The surface covered by this 65-residue minibinder consisted mainly of the last strand of the target, a bacterial DUF5615 domain-containing protein, and the helix beside it. Every structure and every effect on binding described here was computed, not measured.

Target sequence: MNFLIDAQLPPALAHLIISLGHHAVHVEDATLLLATDKAIWDYAVQHQHMIITKDEDFKNMLLLATTSRTPVVWVRIGNCSNAALTRWLLPLFPQVLEYLRQGEYLIELY

Starting binder: MIVEIETDDLAELRRLVAAGREEGARRGAENVIFIVRTRNPALRPVAEDLRRKYGDSFFLILLPQ

Here is the predicted structure of the unmutated complex.
Amino acid sequence: MNFLIDAQLPPALAHLIISLGHHAVHVEDATLLLATDKAIWDYAVQHQHMIITKDEDFKNMLLLATTSRTPVVWVRIGNCSNAALTRWLLPLFPQVLEYLRQGEYLIELY
Amino acid sequence: MIVEIETDDLAELRRLVAAGREEGARRGAENVIFIVRTRNPALRPVAEDLRRKYGDSFFLILLPQ
């Protein structure tokens, strides 16, 4: 699976996903760091990337999509360090991947 | 110790969390981590309450109905 990691999440998350045998790119490495949410959405749809984000905007774009869409993993943890966020996601991520493989389009992690 | 719960029912969620904490105490577990999977969005406010009470030991995966 291919993932696009939004700016409010650490690049280390992309490295974790790659270590699990998937493809991932952070918006910084895709030269999207200053892009609008719409531009990031369009890039993800065009390149068949699933989006991992803390921003509600992508959930809203997914719900409004009529022709082309991509899955959204919406991370709703509050403020924490990048290291804490990565440790928080590690036990959850195998289950998230399985839901995405099964065709789930919206996964909210709280 | 990880406790996995799959439920859409609030009362069942509360019972299973209580049971898991009781079992963790019996085992002398240093950490009891709850991972809850649900399709019921009504559990979202309850998850906020449980996370406030239990902190980094409570996680919720919410899927659409």

At the outset, the binder's third strand paired with the target's strand through backbone hydrogen bonds to Glu108 and Tyr110. Side chains from the binder's second and third strands lay against Trp88, Leu92, Gln95 and Tyr99 of the target helix, while the binder's second helix reached the target's Glu108 and Tyr110. Each step tested one binder mutation against the current lead, the best design up to that point.

## Step 1: R51H

The predicted effect of R51H was strongly negative. Arg51, on the binder's second helix, had only grazed the target's Ile77 and Tyr110, yet with histidine there no reliable complex could be modelled. Histidine is shorter and usually uncharged, so arginine's reach or charge may have mattered.

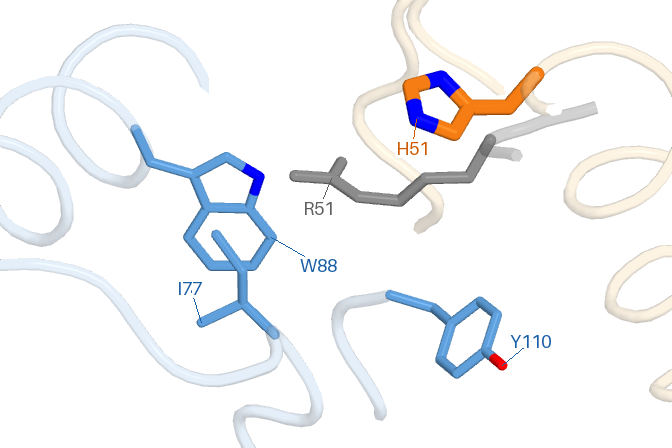
R51H laid onto the earlier pose, with the old side chain in gray, the new one in orange and the target's Ile77, Trp88 and Tyr110 in blue. The close-ups each come from a single predicted structure, whose polar contacts are dashed; the text counts only contacts that most of the models share.

## Step 2: L60M

L60M left the score essentially unchanged and was not kept. Like leucine, methionine on the third strand lay against the target's Tyr110 and preserved the backbone hydrogen bond to it. The binder's Leu62 also gained contact with that tyrosine, without evident benefit.

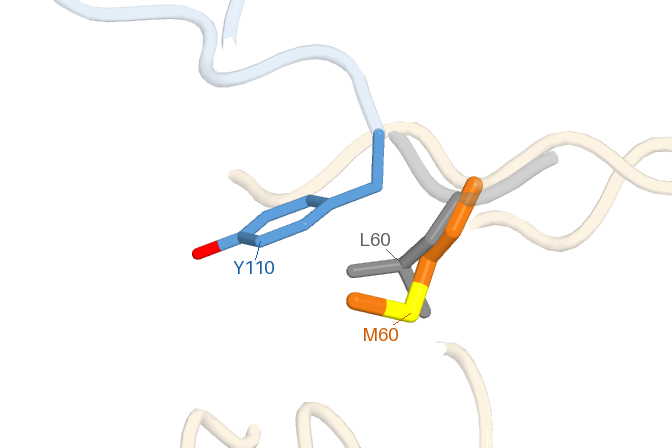
L60M beside the target's Tyr110.

## Step 3: A11S

The predicted effect of A11S was neutral, so the lead stayed. Neither alanine nor serine at this first-helix position made a lasting target contact. Elsewhere, the binder's Glu48 stopped packing against the target's Tyr110, at no apparent cost.

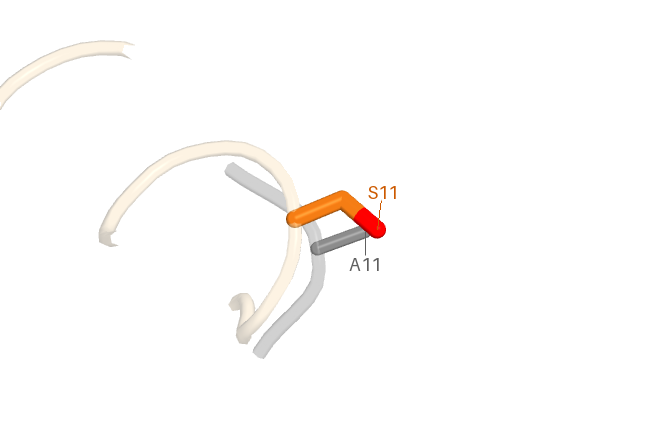
A11S, with no target residue close enough to draw.

## Step 4: E30S

E30S scored level with the current lead and was set aside. This binder loop position had no persistent target contact with either side chain. New contacts elsewhere, from the binder's Arg51 and Phe59 to the target's Trp88 and Pro91 respectively, brought no predicted gain.

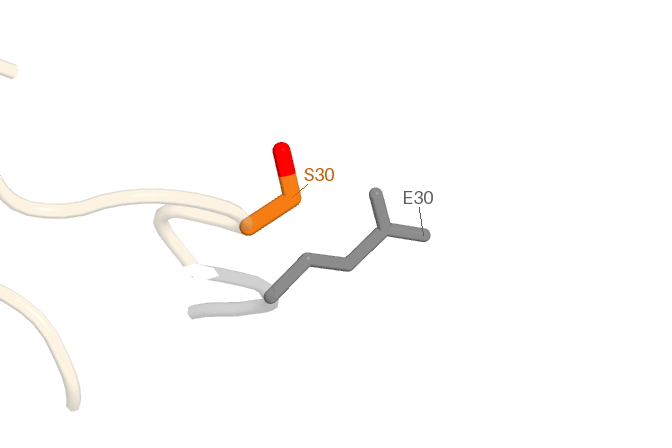
E30S, with no target residue in range.

## Step 5: I35M

By the score, I35M was far inferior. Ile35, on the binder's second strand, had rested against the target's Leu92, and the methionine variant had no dependable binding pose. Isoleucine branches next to the backbone, which suits strands, and the longer, more flexible methionine may have supported this hydrophobic contact less well.

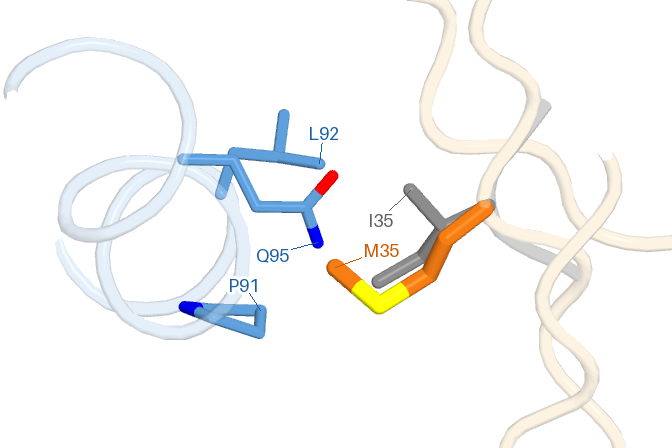
I35M laid onto the earlier pose near the target's Pro91, Leu92 and Gln95.

## Step 6: L10E

L10E had a strongly positive predicted effect and became the current lead. Position 10, in the binder's first helix, made no steady target contact before or after, so the contacts did not explain the gain. Glutamate is often favorable near the start of a helix, and an effect on the binder's own fold was one possibility.

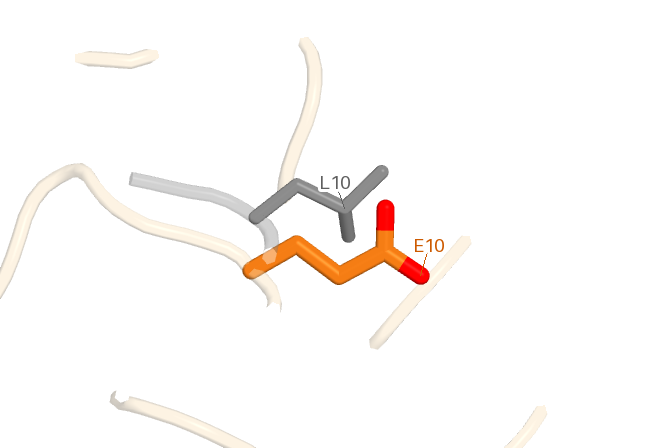
L10E, with no target residue near enough to show.

## Step 7: A11S

Tried on the lead carrying Glu10, A11S again made no real difference to the score and was not adopted. Both residues remained without stable target contacts, suggesting that either small side chain could serve here.

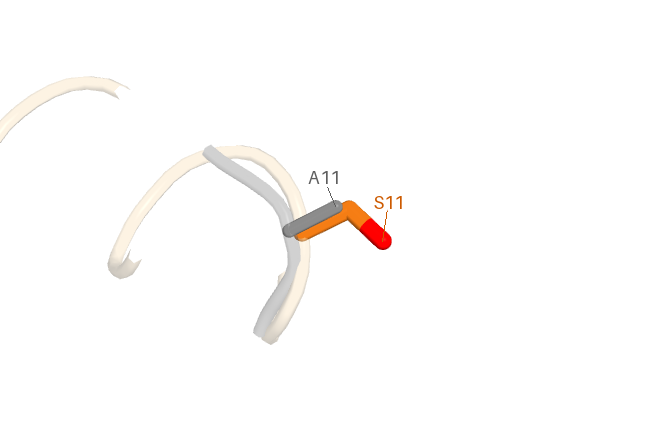
A11S, with no target residue within drawing distance.

## Step 8: R51H

On the current lead, R51H was far inferior by the score. Arg51 had now been donating a hydrogen bond to the backbone of the target's Tyr110, and histidine once more left the binder's placement uncertain. The repeat strengthened the inference that this position needed arginine's long, charged side chain.

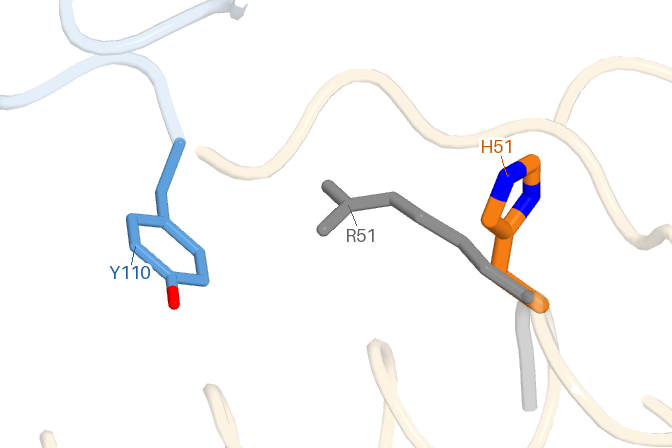
R51H laid onto the earlier pose beside the target's Tyr110.

## Step 9: L62V

For L62V, the predicted effect was negative. Valine on the third strand retained both of leucine's interactions with the target's Glu108, the backbone hydrogen bond and the packing. The contacts thus offered no clear explanation, although the smaller side chain may have covered the target's strand less fully.

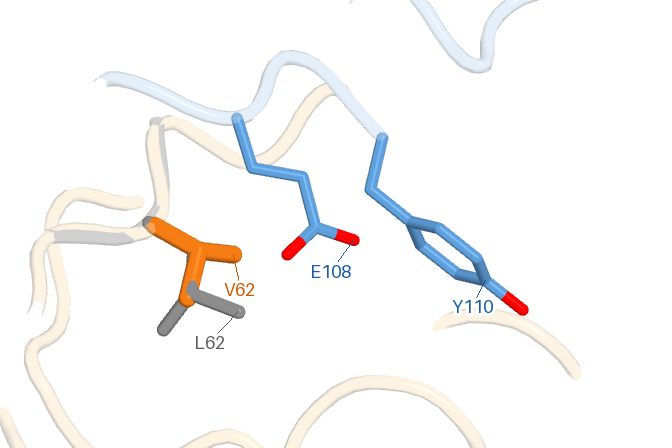
L62V near the target's Glu108 and Tyr110.

## Step 10: R37T

R37T proved inferior by the score. Threonine on the second strand still touched and hydrogen-bonded to the target's Tyr99, but lacked arginine's contact with Gln95. The binder's Leu62 picked up the target's Tyr110, while its Glu48 lost that residue and its Arg44 lost a salt bridge to the target's Glu108. The cost may therefore have arisen partly away from the mutation.

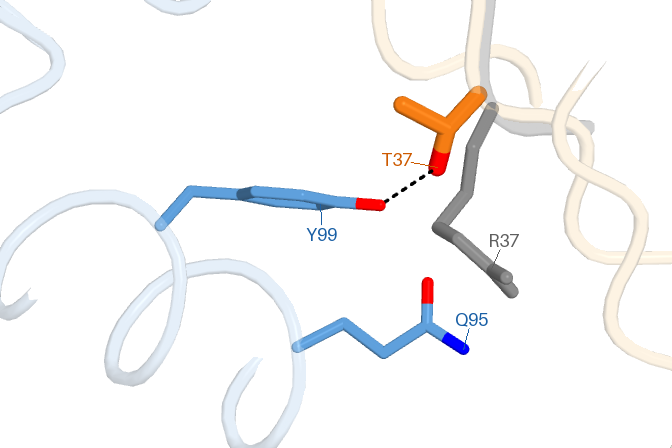
R37T next to the target's Gln95 and Tyr99.

## Step 11: L63E

With L63E, the predicted effect was heavily negative. Leu63, on the third strand, had nestled among the target's Tyr99, Glu104 and Ile107, and the variant yielded no trustworthy pose. Glutamate probably suited this spot poorly because it put a charge against hydrophobic groups and close to another acid.

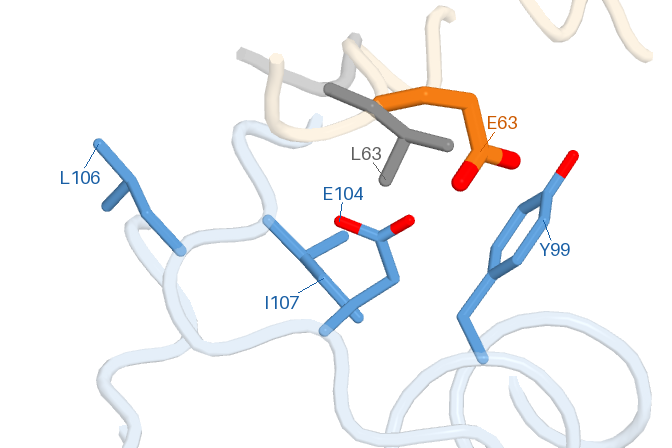
L63E laid onto the earlier pose among the target's Tyr99, Glu104, Leu106 and Ile107.

## Step 12: E48W

The score placed E48W far below the current lead. Glu48, on the second helix, had both hydrogen-bonded to and packed against the target's Tyr110. With tryptophan, the complex could not be predicted with confidence, perhaps because the bulky ring crowded the site and could not accept a hydrogen bond as the carboxylate could.

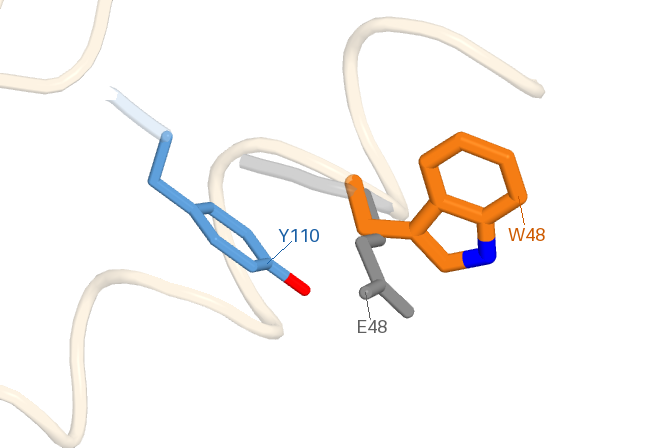
E48W laid onto the earlier pose beside the target's Tyr110.

## Step 13: I33A

I33A had a sharply negative predicted effect. Ile33, on the second strand, had merely brushed the target's Trp88, but trimming it to alanine left no convincing bound arrangement. So light a contact hardly accounted for this, and isoleucine may also have been supporting the binder's own sheet.

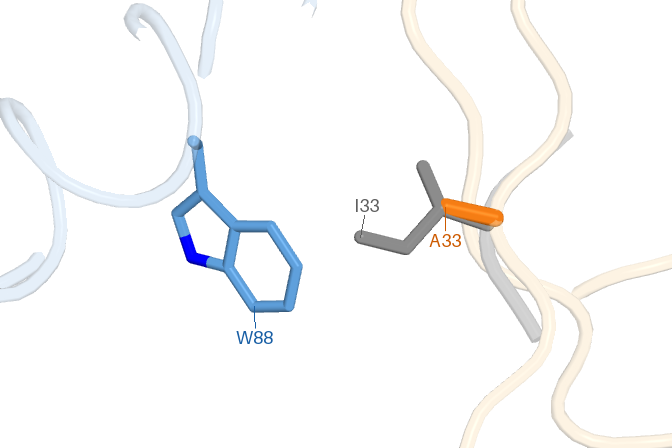
I33A laid onto the earlier pose near the target's Trp88.

## Step 14: D56S

D56S came out inferior by the score. Neither residue in this binder loop held a target contact, and the binder's Arg37 even gained a hydrogen bond to the target's Gln95. The contacts left the loss unexplained.

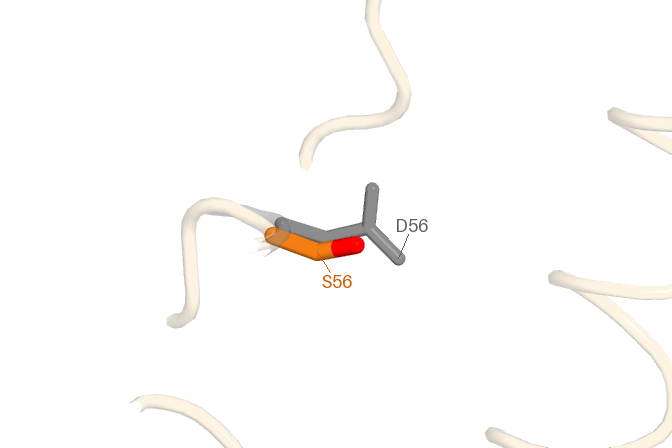
D56S, with no target residue close enough to appear.

## Step 15: I35M

Repeated on the current lead, I35M had a strongly negative predicted effect. Ile35 had been touching both Pro91 and Leu92 of the target, and methionine again gave no credible pose. Hydrophobic character alone did not seem sufficient, which pointed to side-chain shape.

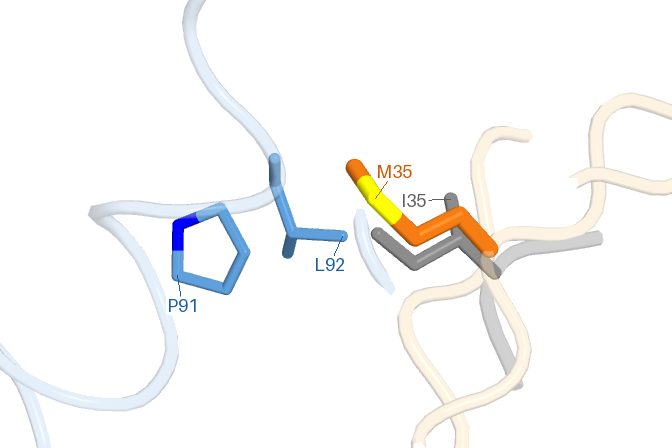
I35M laid onto the earlier pose near the target's Pro91 and Leu92.

## Step 16: L63F

L63F was much inferior by the score. Phenylalanine lost leucine's contacts with the target's Tyr99 and Ile107 and only skimmed Glu104. The binder shifted: its Ile35 moved from the target's Pro91 and Leu92 to Tyr99, its Ile33 reached Leu92, and its Arg37 traded Gln95 for a salt bridge with Glu104. The ring was probably too large for the space leucine had filled.

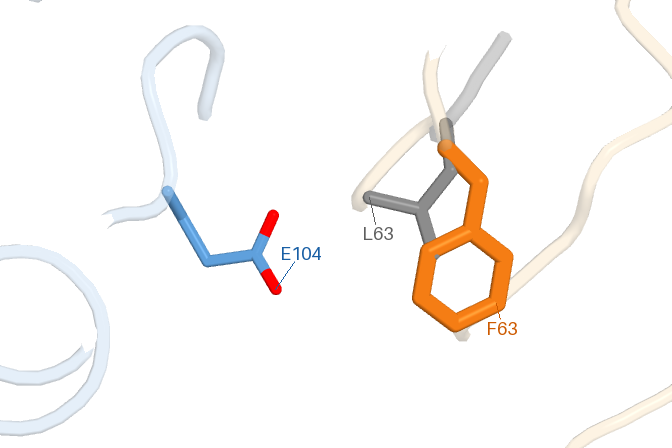
L63F near the target's Glu104, with the old binder laid onto the new pose.

## Step 17: L16Q

The predicted effect of L16Q was positive, and it joined L10E in the current lead. Neither residue at this first-helix position steadily touched the target, but contacts changed elsewhere. The binder's Ile2, Asn31 and Ile33 now met the target's Gln95, Pro91 and Leu92 respectively. Its Ile35 left Pro91 and Leu92, and its Arg37 left Gln95. The gain was presumably indirect, though similar changes at Ile33 and Ile35 had accompanied a loss in step 16.

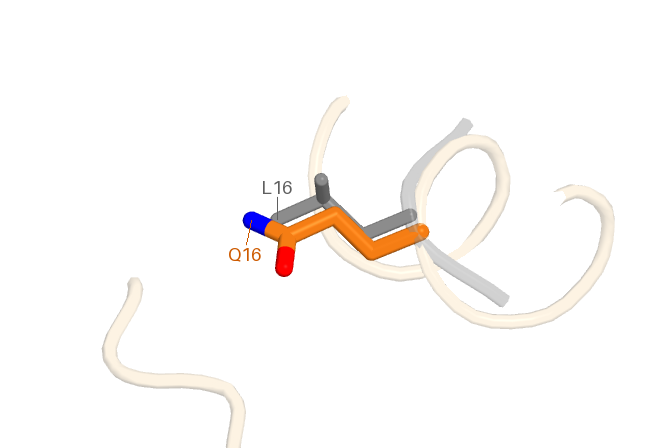
L16Q, with the old binder laid onto the new pose and no target residue near enough to draw.

## Step 18: I35K

I35K fell far short of the current lead by the score. Lysine kept the contact that Ile35 now made with the target's Tyr99 and added a hydrogen bond to Gln95, but the binder moved. Its Phe58 formed a backbone hydrogen bond to the target's Tyr110, and its Phe59 exchanged Trp88 for Gln95 and Val96. Its Asn31 and Arg51 lost the target's Pro91 and Ile77 respectively. Like methionine, lysine is long and unbranched, and may have been a poor substitute for compact isoleucine.

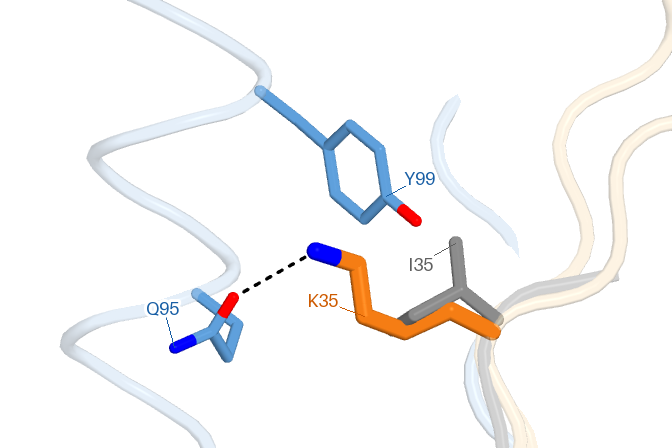
I35K beside the target's Gln95 and Tyr99.

## Step 19: L63I

L63I was neutral in its predicted effect and was not retained. Isoleucine stayed against the target's Tyr99 and touched Glu104 in place of Ile107. Considered with glutamate and phenylalanine, this suggested that the site accepted an aliphatic side chain of about leucine's size.

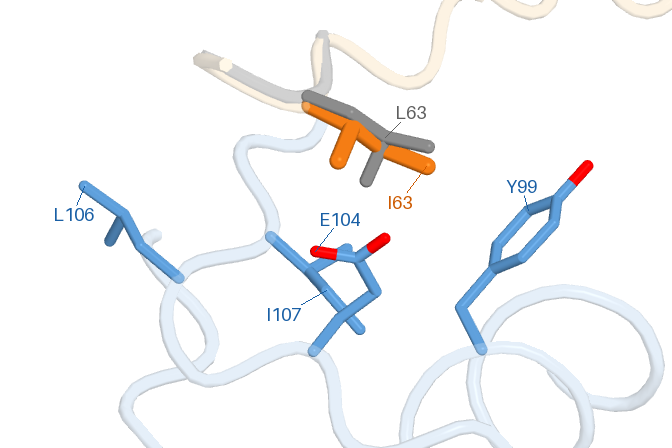
L63I among the target's Tyr99, Glu104, Leu106 and Ile107.

## What the target asked of a binder

The best design carried L10E and L16Q. It was far superior to the start by the score, and its interface was predicted with confidence.

Final binder: MIVEIETDDEAELRRQVAAGREEGARRGAENVIFIVRTRNPALRPVAEDLRRKYGDSFFLILLPQ

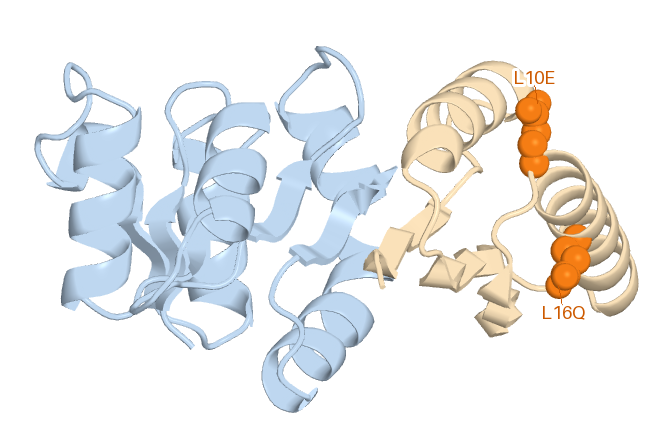
The final complex, with the target in pale blue, the binder in pale orange and the side chains of L10E and L16Q as orange spheres.

The predictions favored a binder strand paired with the target's last strand, with backbone hydrogen bonds from binder positions 60 and 62 to the target's Tyr110 and Glu108. Leucine or methionine served at 60, leucine outperformed valine at 62, and leucine or isoleucine suited 63, beside the target's Tyr99.

Against the target helix, the models favored hydrophobic side chains, with the binder's Ile33 on Leu92 and its Ile35 on Tyr99. The binder's Phe59 and Ile61 covered the target's Trp88, Pro91, Leu92, Tyr99 and Leu109 between them, although neither was mutated.

On the binder's second helix, the predictions preferred long, charged residues. Glu48 ended up against the target's Tyr110 and in a salt bridge with Arg76, and Arg51 lay on the target's Ile77. The untested Arg44 formed a salt bridge with the target's Glu108, despite the like charges of the target's Lys59 and Arg76 nearby.

The changes to avoid, by these predictions, were alanine at binder position 33, long unbranched residues at 35, tryptophan at 48, histidine at 51, and an acid or aromatic ring at 63. Threonine at 37 and serine at 56 carried smaller penalties. Both predicted gains came from replacing first-helix leucines that had no steady target contact with polar residues, so the computations favored preserving the interface side chains while refining the binder behind them.